Student: What surface of the target, the type IV secretion protein Rhs from Tannerella sp. oral taxon 808, does this minibinder cover?

Tutor: A largely hydrophobic N-terminal helix and the neighbouring strands, which carry charged and polar side chains. All structures and outcomes here are computed, not measured.

Student: The target sequence is MKTKISIILIALMAGLMTLTTESATAQTIRKGGSVYCRISNGTIYNGSGSQIGEFKSGSIYNSSGSKVGEVRSGTIYKSGSEVGKVNSSGKVYDRSGSQIGEISSNGDIYNKSGSKIGEADHVDAGLAAAIILFDVLK

The starting binder is SHELEEAKRILRAGGAMLGVRTLRELEDFEFMTHMQARRTGADTPEMVSILRRAFSSLLEEERAQ

Predicted complex (target, then binder):
């Protein structure tokens, strides 16, 4: 005989099988090999599944709903001020034009020293840079 | 704990049916399961607790491979 929890779990599994599109293309950012956040329909969740923000029409909002950043045509803003840019080759620059990192075509994220600090799976490079290199959701 | 082991069994079967094979895929499966619980209103504190414990155990087992 199945418990109430078991019945609900089975129903959850059945529901997941009908939602194949979203489960096939998870947008994930990892830092140091651990899940840092995931993005689903513009909502940003931490590794535990709690909502920490939203990315909507190029704007980044925190969990309180306040705009904390923006990504427009590779230009990254934090609190209304430009903080840097990502070029078409994935190189990330601060306002002074100094390279502070890179996001490779396979999604690997490197710091200024060239050390790998994370990965971005199916995530826009500008958004990944805003979150990981410029700490817009911090 | 009988409830935890039953939950793990159901999650293993669901994961297998969805083609979950790797640690990364198991992590994604955990996320999608929590999201499905929220979407359907099944995310009671009790459900969230059992999901976290069951997936922690499954992830630990997978890491030990």
């Amino acid at each position: 005989m199945k418990t109430k929890i078991s019945i609900i779990l089975i129903a959850l599994m059945a529901g997941l099988m009908t939602l194949t599109t979203e489960s096939a293309t998870a947008q994930t950012i990892r830092k140091g090999g651990s899940v840092y956040c995931r993005i689903s329909n513009g909502t940003i969740y931490n590794g535990s599944g709690s909502q920490i923000g939203e990315f909507k029409s190029g704007s980044i909002y925190n969990s309180s709903g306040s705009k904390v950043g923006e990504v427009r045509s590779g230009t990254i803003y934090k609190s209304g001020s430009e903080v840097g840019k990502v070029n078409s080759s994935g190189k990330v620059y601060d306002r002074s034009g100094s390279q502070i990192g890179e996001i490779s075509s396979n999604g690997d994220i490197y710091n200024k020293s060239g050390s790998k600090i994370g990965e971005a799976d199916h995530v826009d490079a500008g958004l990944a840079a805003a979150i990981i290199l410029f700490d817009v959701l911090k | 704990s009988h409830e935890l082991e039953e939950a793990k069994r159901i999650l293993r079967a669901g994961g297998a049916m969805l083609g979950v094979r790797t640690l990364r895929e198991l992590e994604d499966f955990e996320f999608m399961t929590h999201m499905q619980a929220r979407r359907t209103g099944a995310d009671t504190p009790e459900m969230v607790s059992i999901l976290r414990r069951a997936f922690s155990s499954l992830l630990e087992e997978e890491r030990a491979q």

Is weaker binding predicted for the first round's edit, I10→K?

Tutor: Yes, weaker binding is predicted. Binder I10, in helix 1, rests against target S6, L9 and I10. Lysine yields no reliable pose, plausibly because its charge suits that greasy patch poorly.

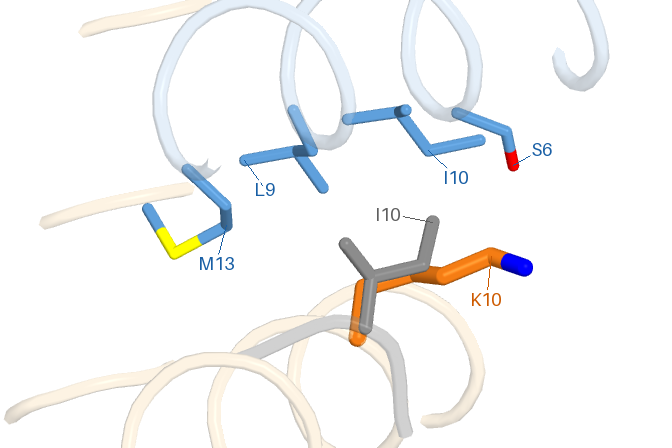
I10→K near target S6, L9, I10 and M13, with the old side chain gray, the new orange and target residues blue. In every panel, a dashed line is a polar contact in that particular model; the text follows the consensus of the predictions, so the two can differ.

Student: Evaluate the effect of A7→W with M35→F.

Tutor: Predicted affinity decreases. Binder A7 grazes target L9, while M35, in helix 2, lies against target Y45. The aromatic rings may crowd these sites, but the pose is uncertain and either edit could be responsible.

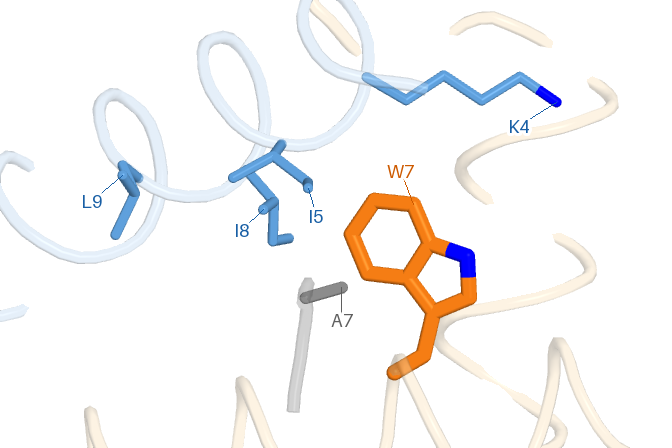
A7→W near target K4, I5, I8 and L9.

Student: Do R24→N and M35→E improve or spoil binding?

Tutor: They are predicted to improve it, and both are kept. Binder R24, in helix 2, forms salt bridges with target E119 and D121 but sits near the like-charged target R30. Asparagine gives up those bridges and hydrogen-bonds to R30. Binder E35 trades packing on target Y45 for a hydrogen bond to target S40, and binder D28 gains a salt bridge with R30. Relieved repulsion may help, though neither edit is tested alone.

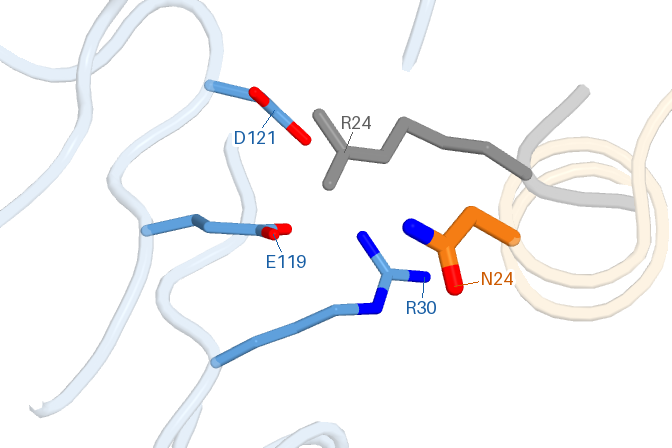
R24→N near target R30, E119 and D121.

Student: Suppose D28→Q and E46→M are introduced. What happens?

Tutor: Predicted binding falls sharply, with no dependable pose. Binder D28 pairs with target R30 and R38, which neutral glutamine cannot do through charge. E46, in binder helix 3, touches target I5, and its edit may contribute too.

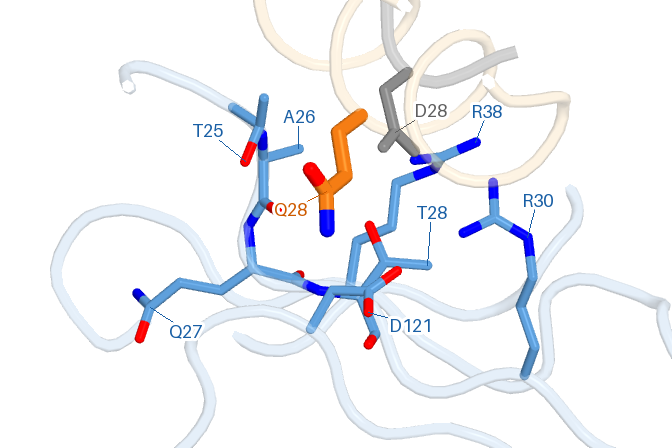
D28→Q laid onto the earlier pose, near target T28, R30, R38 and D121.

Student: How does F29→H affect recognition of the target?

Tutor: Predicted recognition suffers greatly. Binder F29, in helix 2, nestles against target M13 and L16. Histidine leaves the placement uncertain, suggesting that a smaller, more polar ring serves these hydrophobic neighbours badly.

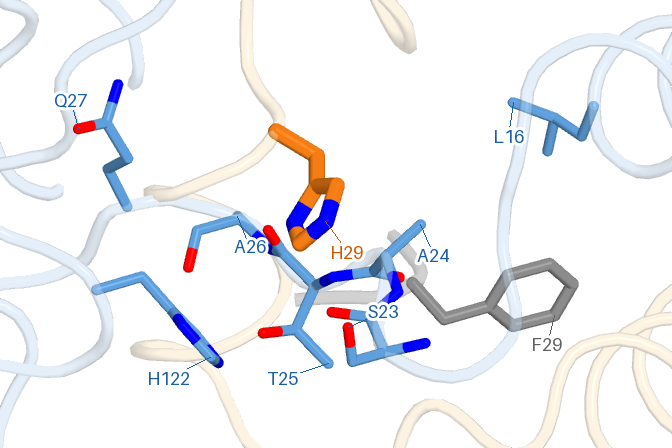
F29→H laid onto the earlier pose, near target L16, A24 and A26.

Student: Is the variant with E27→Q and D28→A expected to bind less well than the best design so far?

Tutor: Yes, much weaker binding is expected. Binder E27 forms a salt bridge with target R30 and a backbone hydrogen bond to target R38. Neutralising both E27 and D28 removes the acids facing these arginines, which may be why no clear pose emerges.

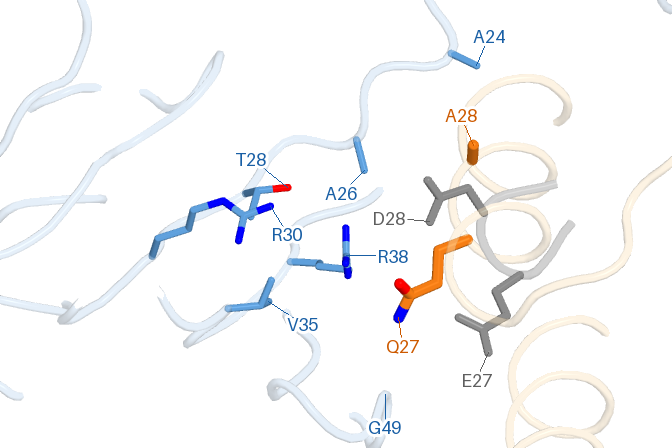
E27→Q and D28→A near target T28, R30 and R38.

Student: What is the effect of E46→P on affinity?

Tutor: Computed affinity drops steeply. Binder E46 leans on target I5, and the variant has no trustworthy pose. Proline lacks a backbone amide hydrogen, so it may distort helix 3.

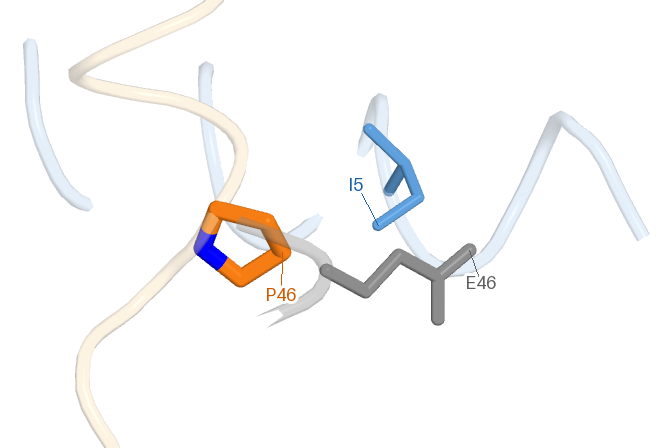
E46→P laid onto the earlier pose, near target I5.

Student: Does E35→D tend to help or harm?

Tutor: It seems to do neither in the predictions, so E35 stays. The shorter acid still hydrogen-bonds to target S40, suggesting that either length serves.

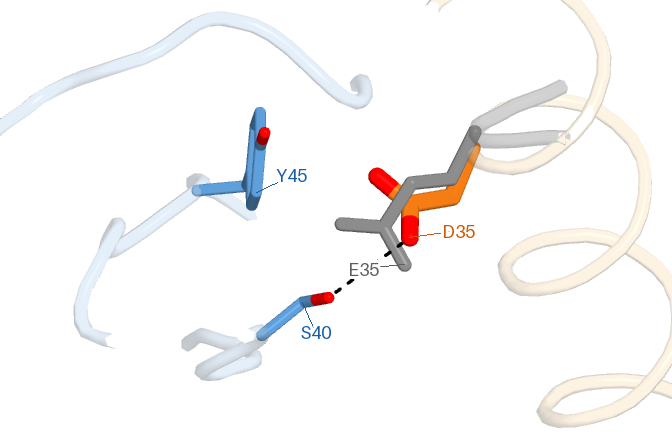
E35→D near target S40 and Y45.

Student: Suppose we make M32→L?

Tutor: Binding is expected to improve, and the edit is carried forward. Methionine, in binder helix 2, only brushes target L16, A24, T25 and A26. Leucine settles against A24 and A26, its branched shape perhaps fitting this loop more snugly.

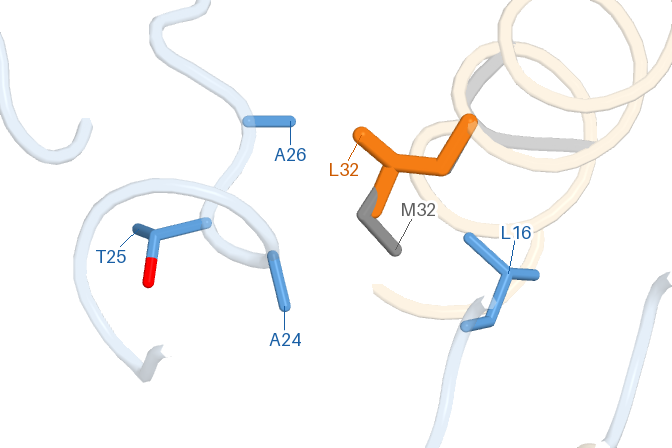
M32→L near target L16, A24, T25 and A26.

Student: What do H2→E and A37→V do to recognition?

Tutor: Predicted recognition improves greatly, making this the best design so far. Binder H2 has no stable contact, and glutamate only grazes target T3. Binder A37 touches target L12, whereas valine has no lasting partner. These contacts don't explain the gain, but the pose shifts. Binder E3 now hydrogen-bonds to target S6, and binder E3 and E6 lie against target L9. Binder I10 leaves target S6 and I10, and binder L11 leaves target M13. The new seating may be the benefit, with neither edit credited alone.

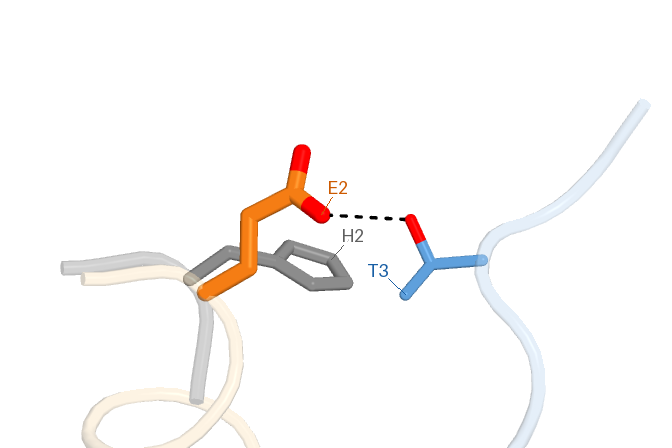
H2→E near target T3, with the old binder laid onto the new pose.

Student: Is weaker binding predicted with D28→E and Q36→Y?

Tutor: Yes, far weaker binding is predicted, with no settled pose. Glutamate keeps the charge but may overreach binder D28's partners, target T28, R30 and R38. Tyrosine may be too bulky where binder Q36 fits against target G15, T18 and L19. The two effects cannot be separated.

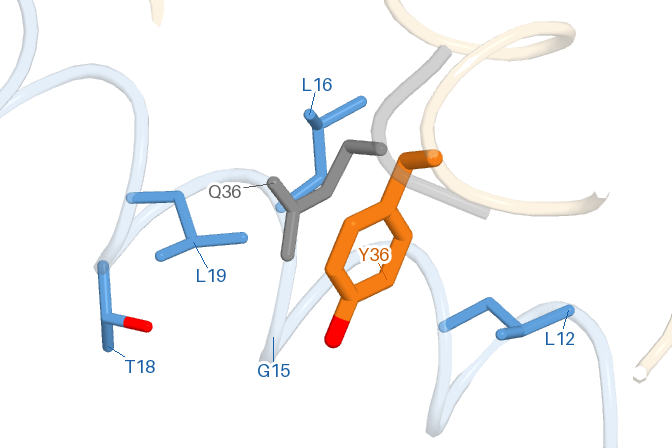
Q36→Y near target G15, T18 and L19.

Student: Evaluate A7→L together with M17→Q.

Tutor: Modelled affinity decreases greatly, and the pose becomes unreliable. In binder helix 1, A7 skims target L9 and L12, and M17 rests on target T20. Both enlargements at position 7 accompany losses, hinting at limited room, though each comes with another edit.

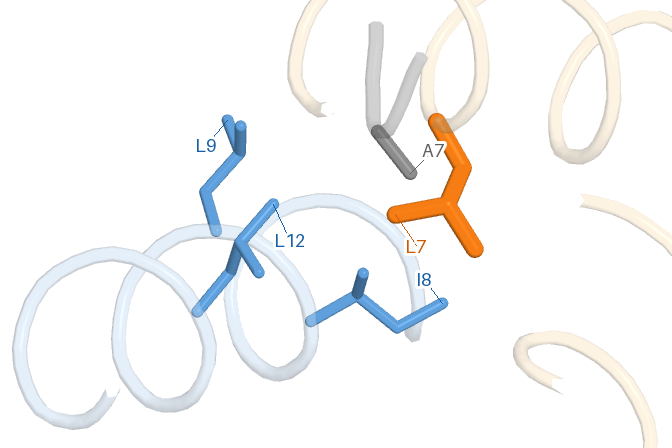
A7→L near target I8, L9 and L12.

Student: Does D28→F improve or spoil binding?

Tutor: It is predicted to spoil it badly, leaving no credible pose. Phenylalanine can supply neither the hydrogen bond to target T28 nor the salt bridges to target R30 and R38.

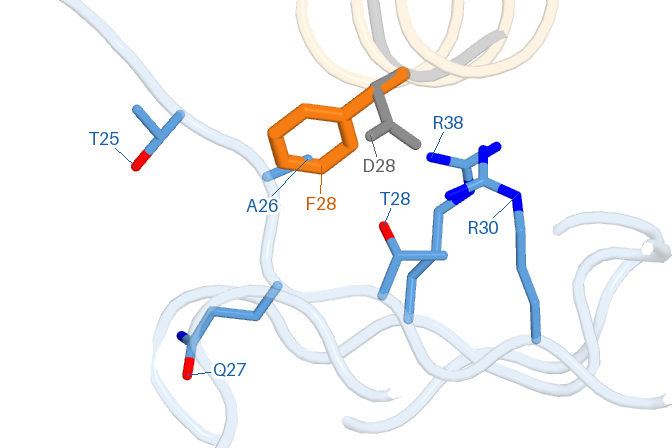
D28→F laid onto the earlier pose, near target T28, R30 and R38.

Student: What would happen with L32→R?

Tutor: Binding is expected to weaken severely. Binder L32 is tucked against target L19, A24, T25 and A26. Arginine cannot be placed with confidence, probably being too long and charged for this mostly nonpolar niche.

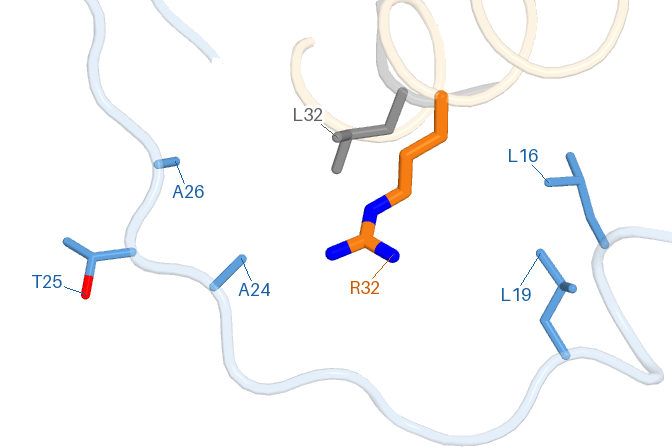
L32→R near target L19, A24, T25 and A26.

Student: How is recognition affected by E27→Q with L51→Q?

Tutor: It suffers in the prediction. Binder Q27 has a hydrogen bond to target R30 in place of the salt bridge, and loses the backbone bond to target R38. In helix 3, Q51 scarcely reaches target L12, where leucine packs well. Either loss could matter.

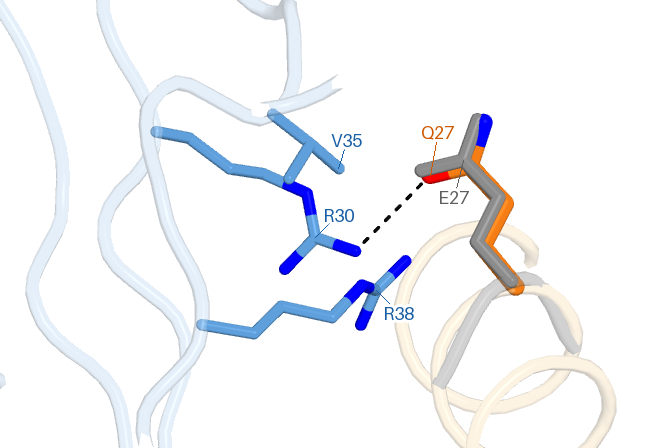
E27→Q near target R30, V35 and R38.

Student: Is the variant with F31→W and L32→I expected to bind less well?

Tutor: Yes, weaker binding is expected. Binder W31 keeps phenylalanine's contacts with target R38 and Y45 but loses S40. Binder I32 keeps target A24 and A26 but loses L19 and T25. The pose also shifts, undoing the contacts that binder E3 and E6 acquire with H2→E and A37→V. Side-chain shape seems to matter, though either edit could be the cause.

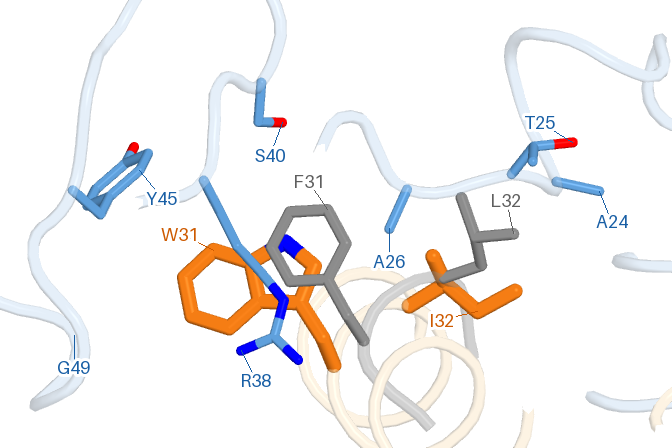
F31→W and L32→I near target A24, A26, R38, S40 and Y45.

Student: Evaluate E2→I with E3→L.

Tutor: There is no discernible effect on predicted affinity, so the glutamates stay. Binder position 2 loses its faint touch on target T3. Binder L3 gives up the hydrogen bond to target S6, keeps target L9 and adds I8, perhaps an even trade.

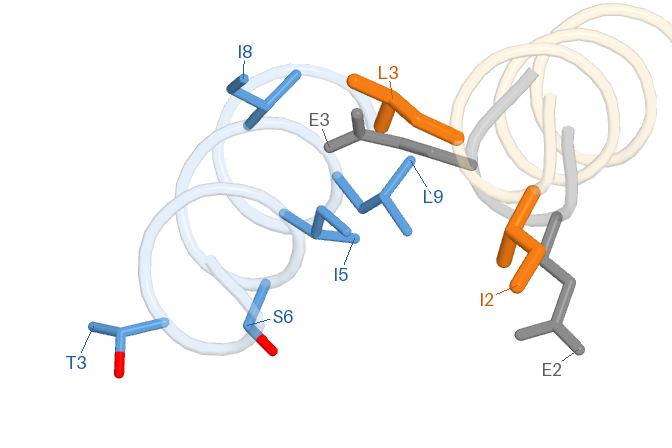
E3→L and E2→I near target T3, S6, I8 and L9.

Student: Does D28→Q by itself help or harm?

Tutor: It is predicted to harm binding greatly, with no convincing pose. Binder D28 sits near the like-charged target D121, yet neutralising it brings no benefit, presumably because its salt bridges to target R30 and R38 matter more.

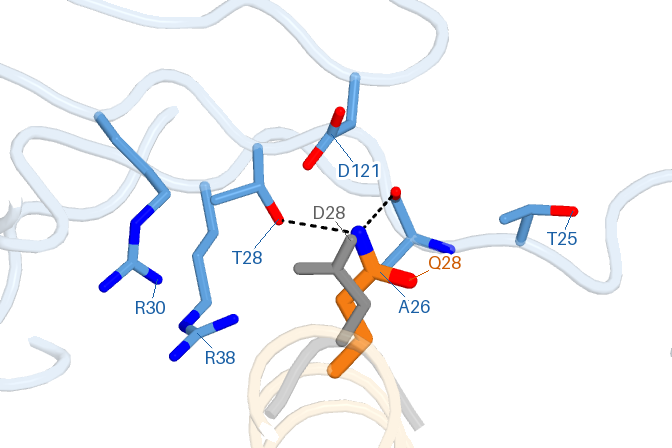
D28→Q near target T28, R30, R38 and D121.

Student: Which design is best overall?

Tutor: The one carrying H2→E, R24→N, M32→L, M35→E and A37→V. It is predicted to bind far better than the start, with a confidently modelled interface.

Its sequence is SEELEEAKRILRAGGAMLGVRTLNELEDFEFLTHEQVRRTGADTPEMVSILRRAFSSLLEEERAQ

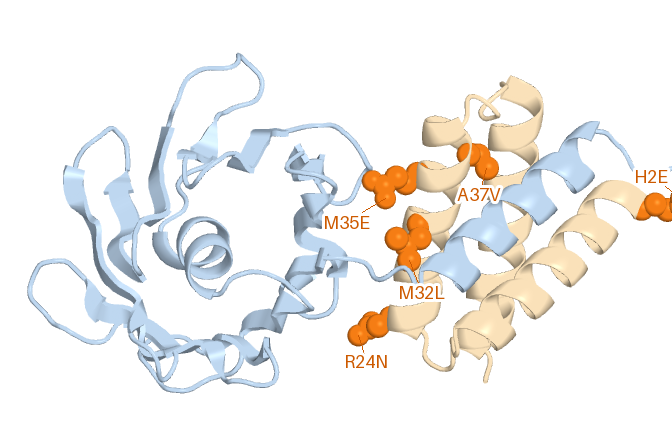
The final complex, target pale blue and binder pale orange, with side chains that differ from the start as orange spheres.

Student: So what does this target want from a binder?

Tutor: On the strands, the predictions favor acids facing target R30 and R38, above all aspartate at binder position 28, with glutamate at 27. They favor neutral N24 beside target R30, F31 against target R38 and Y45, and either acid at 35 for target S40, though the evidence for 24, 27 and 31 comes from paired edits.

Along the target helix and following loop, they favor hydrophobic side chains: binder I10 on target L9, L12 and M13, F29 on target L16, and L32 between target L19 and A26. Binder L11, M17, L18, M47 and L51 extend that surface. Positions 2 and 3 appear tolerant.

They argue against replacing D28, positive charge at 10 or 32, histidine at 29, proline at 46 and, less certainly, added bulk at 7 or 36.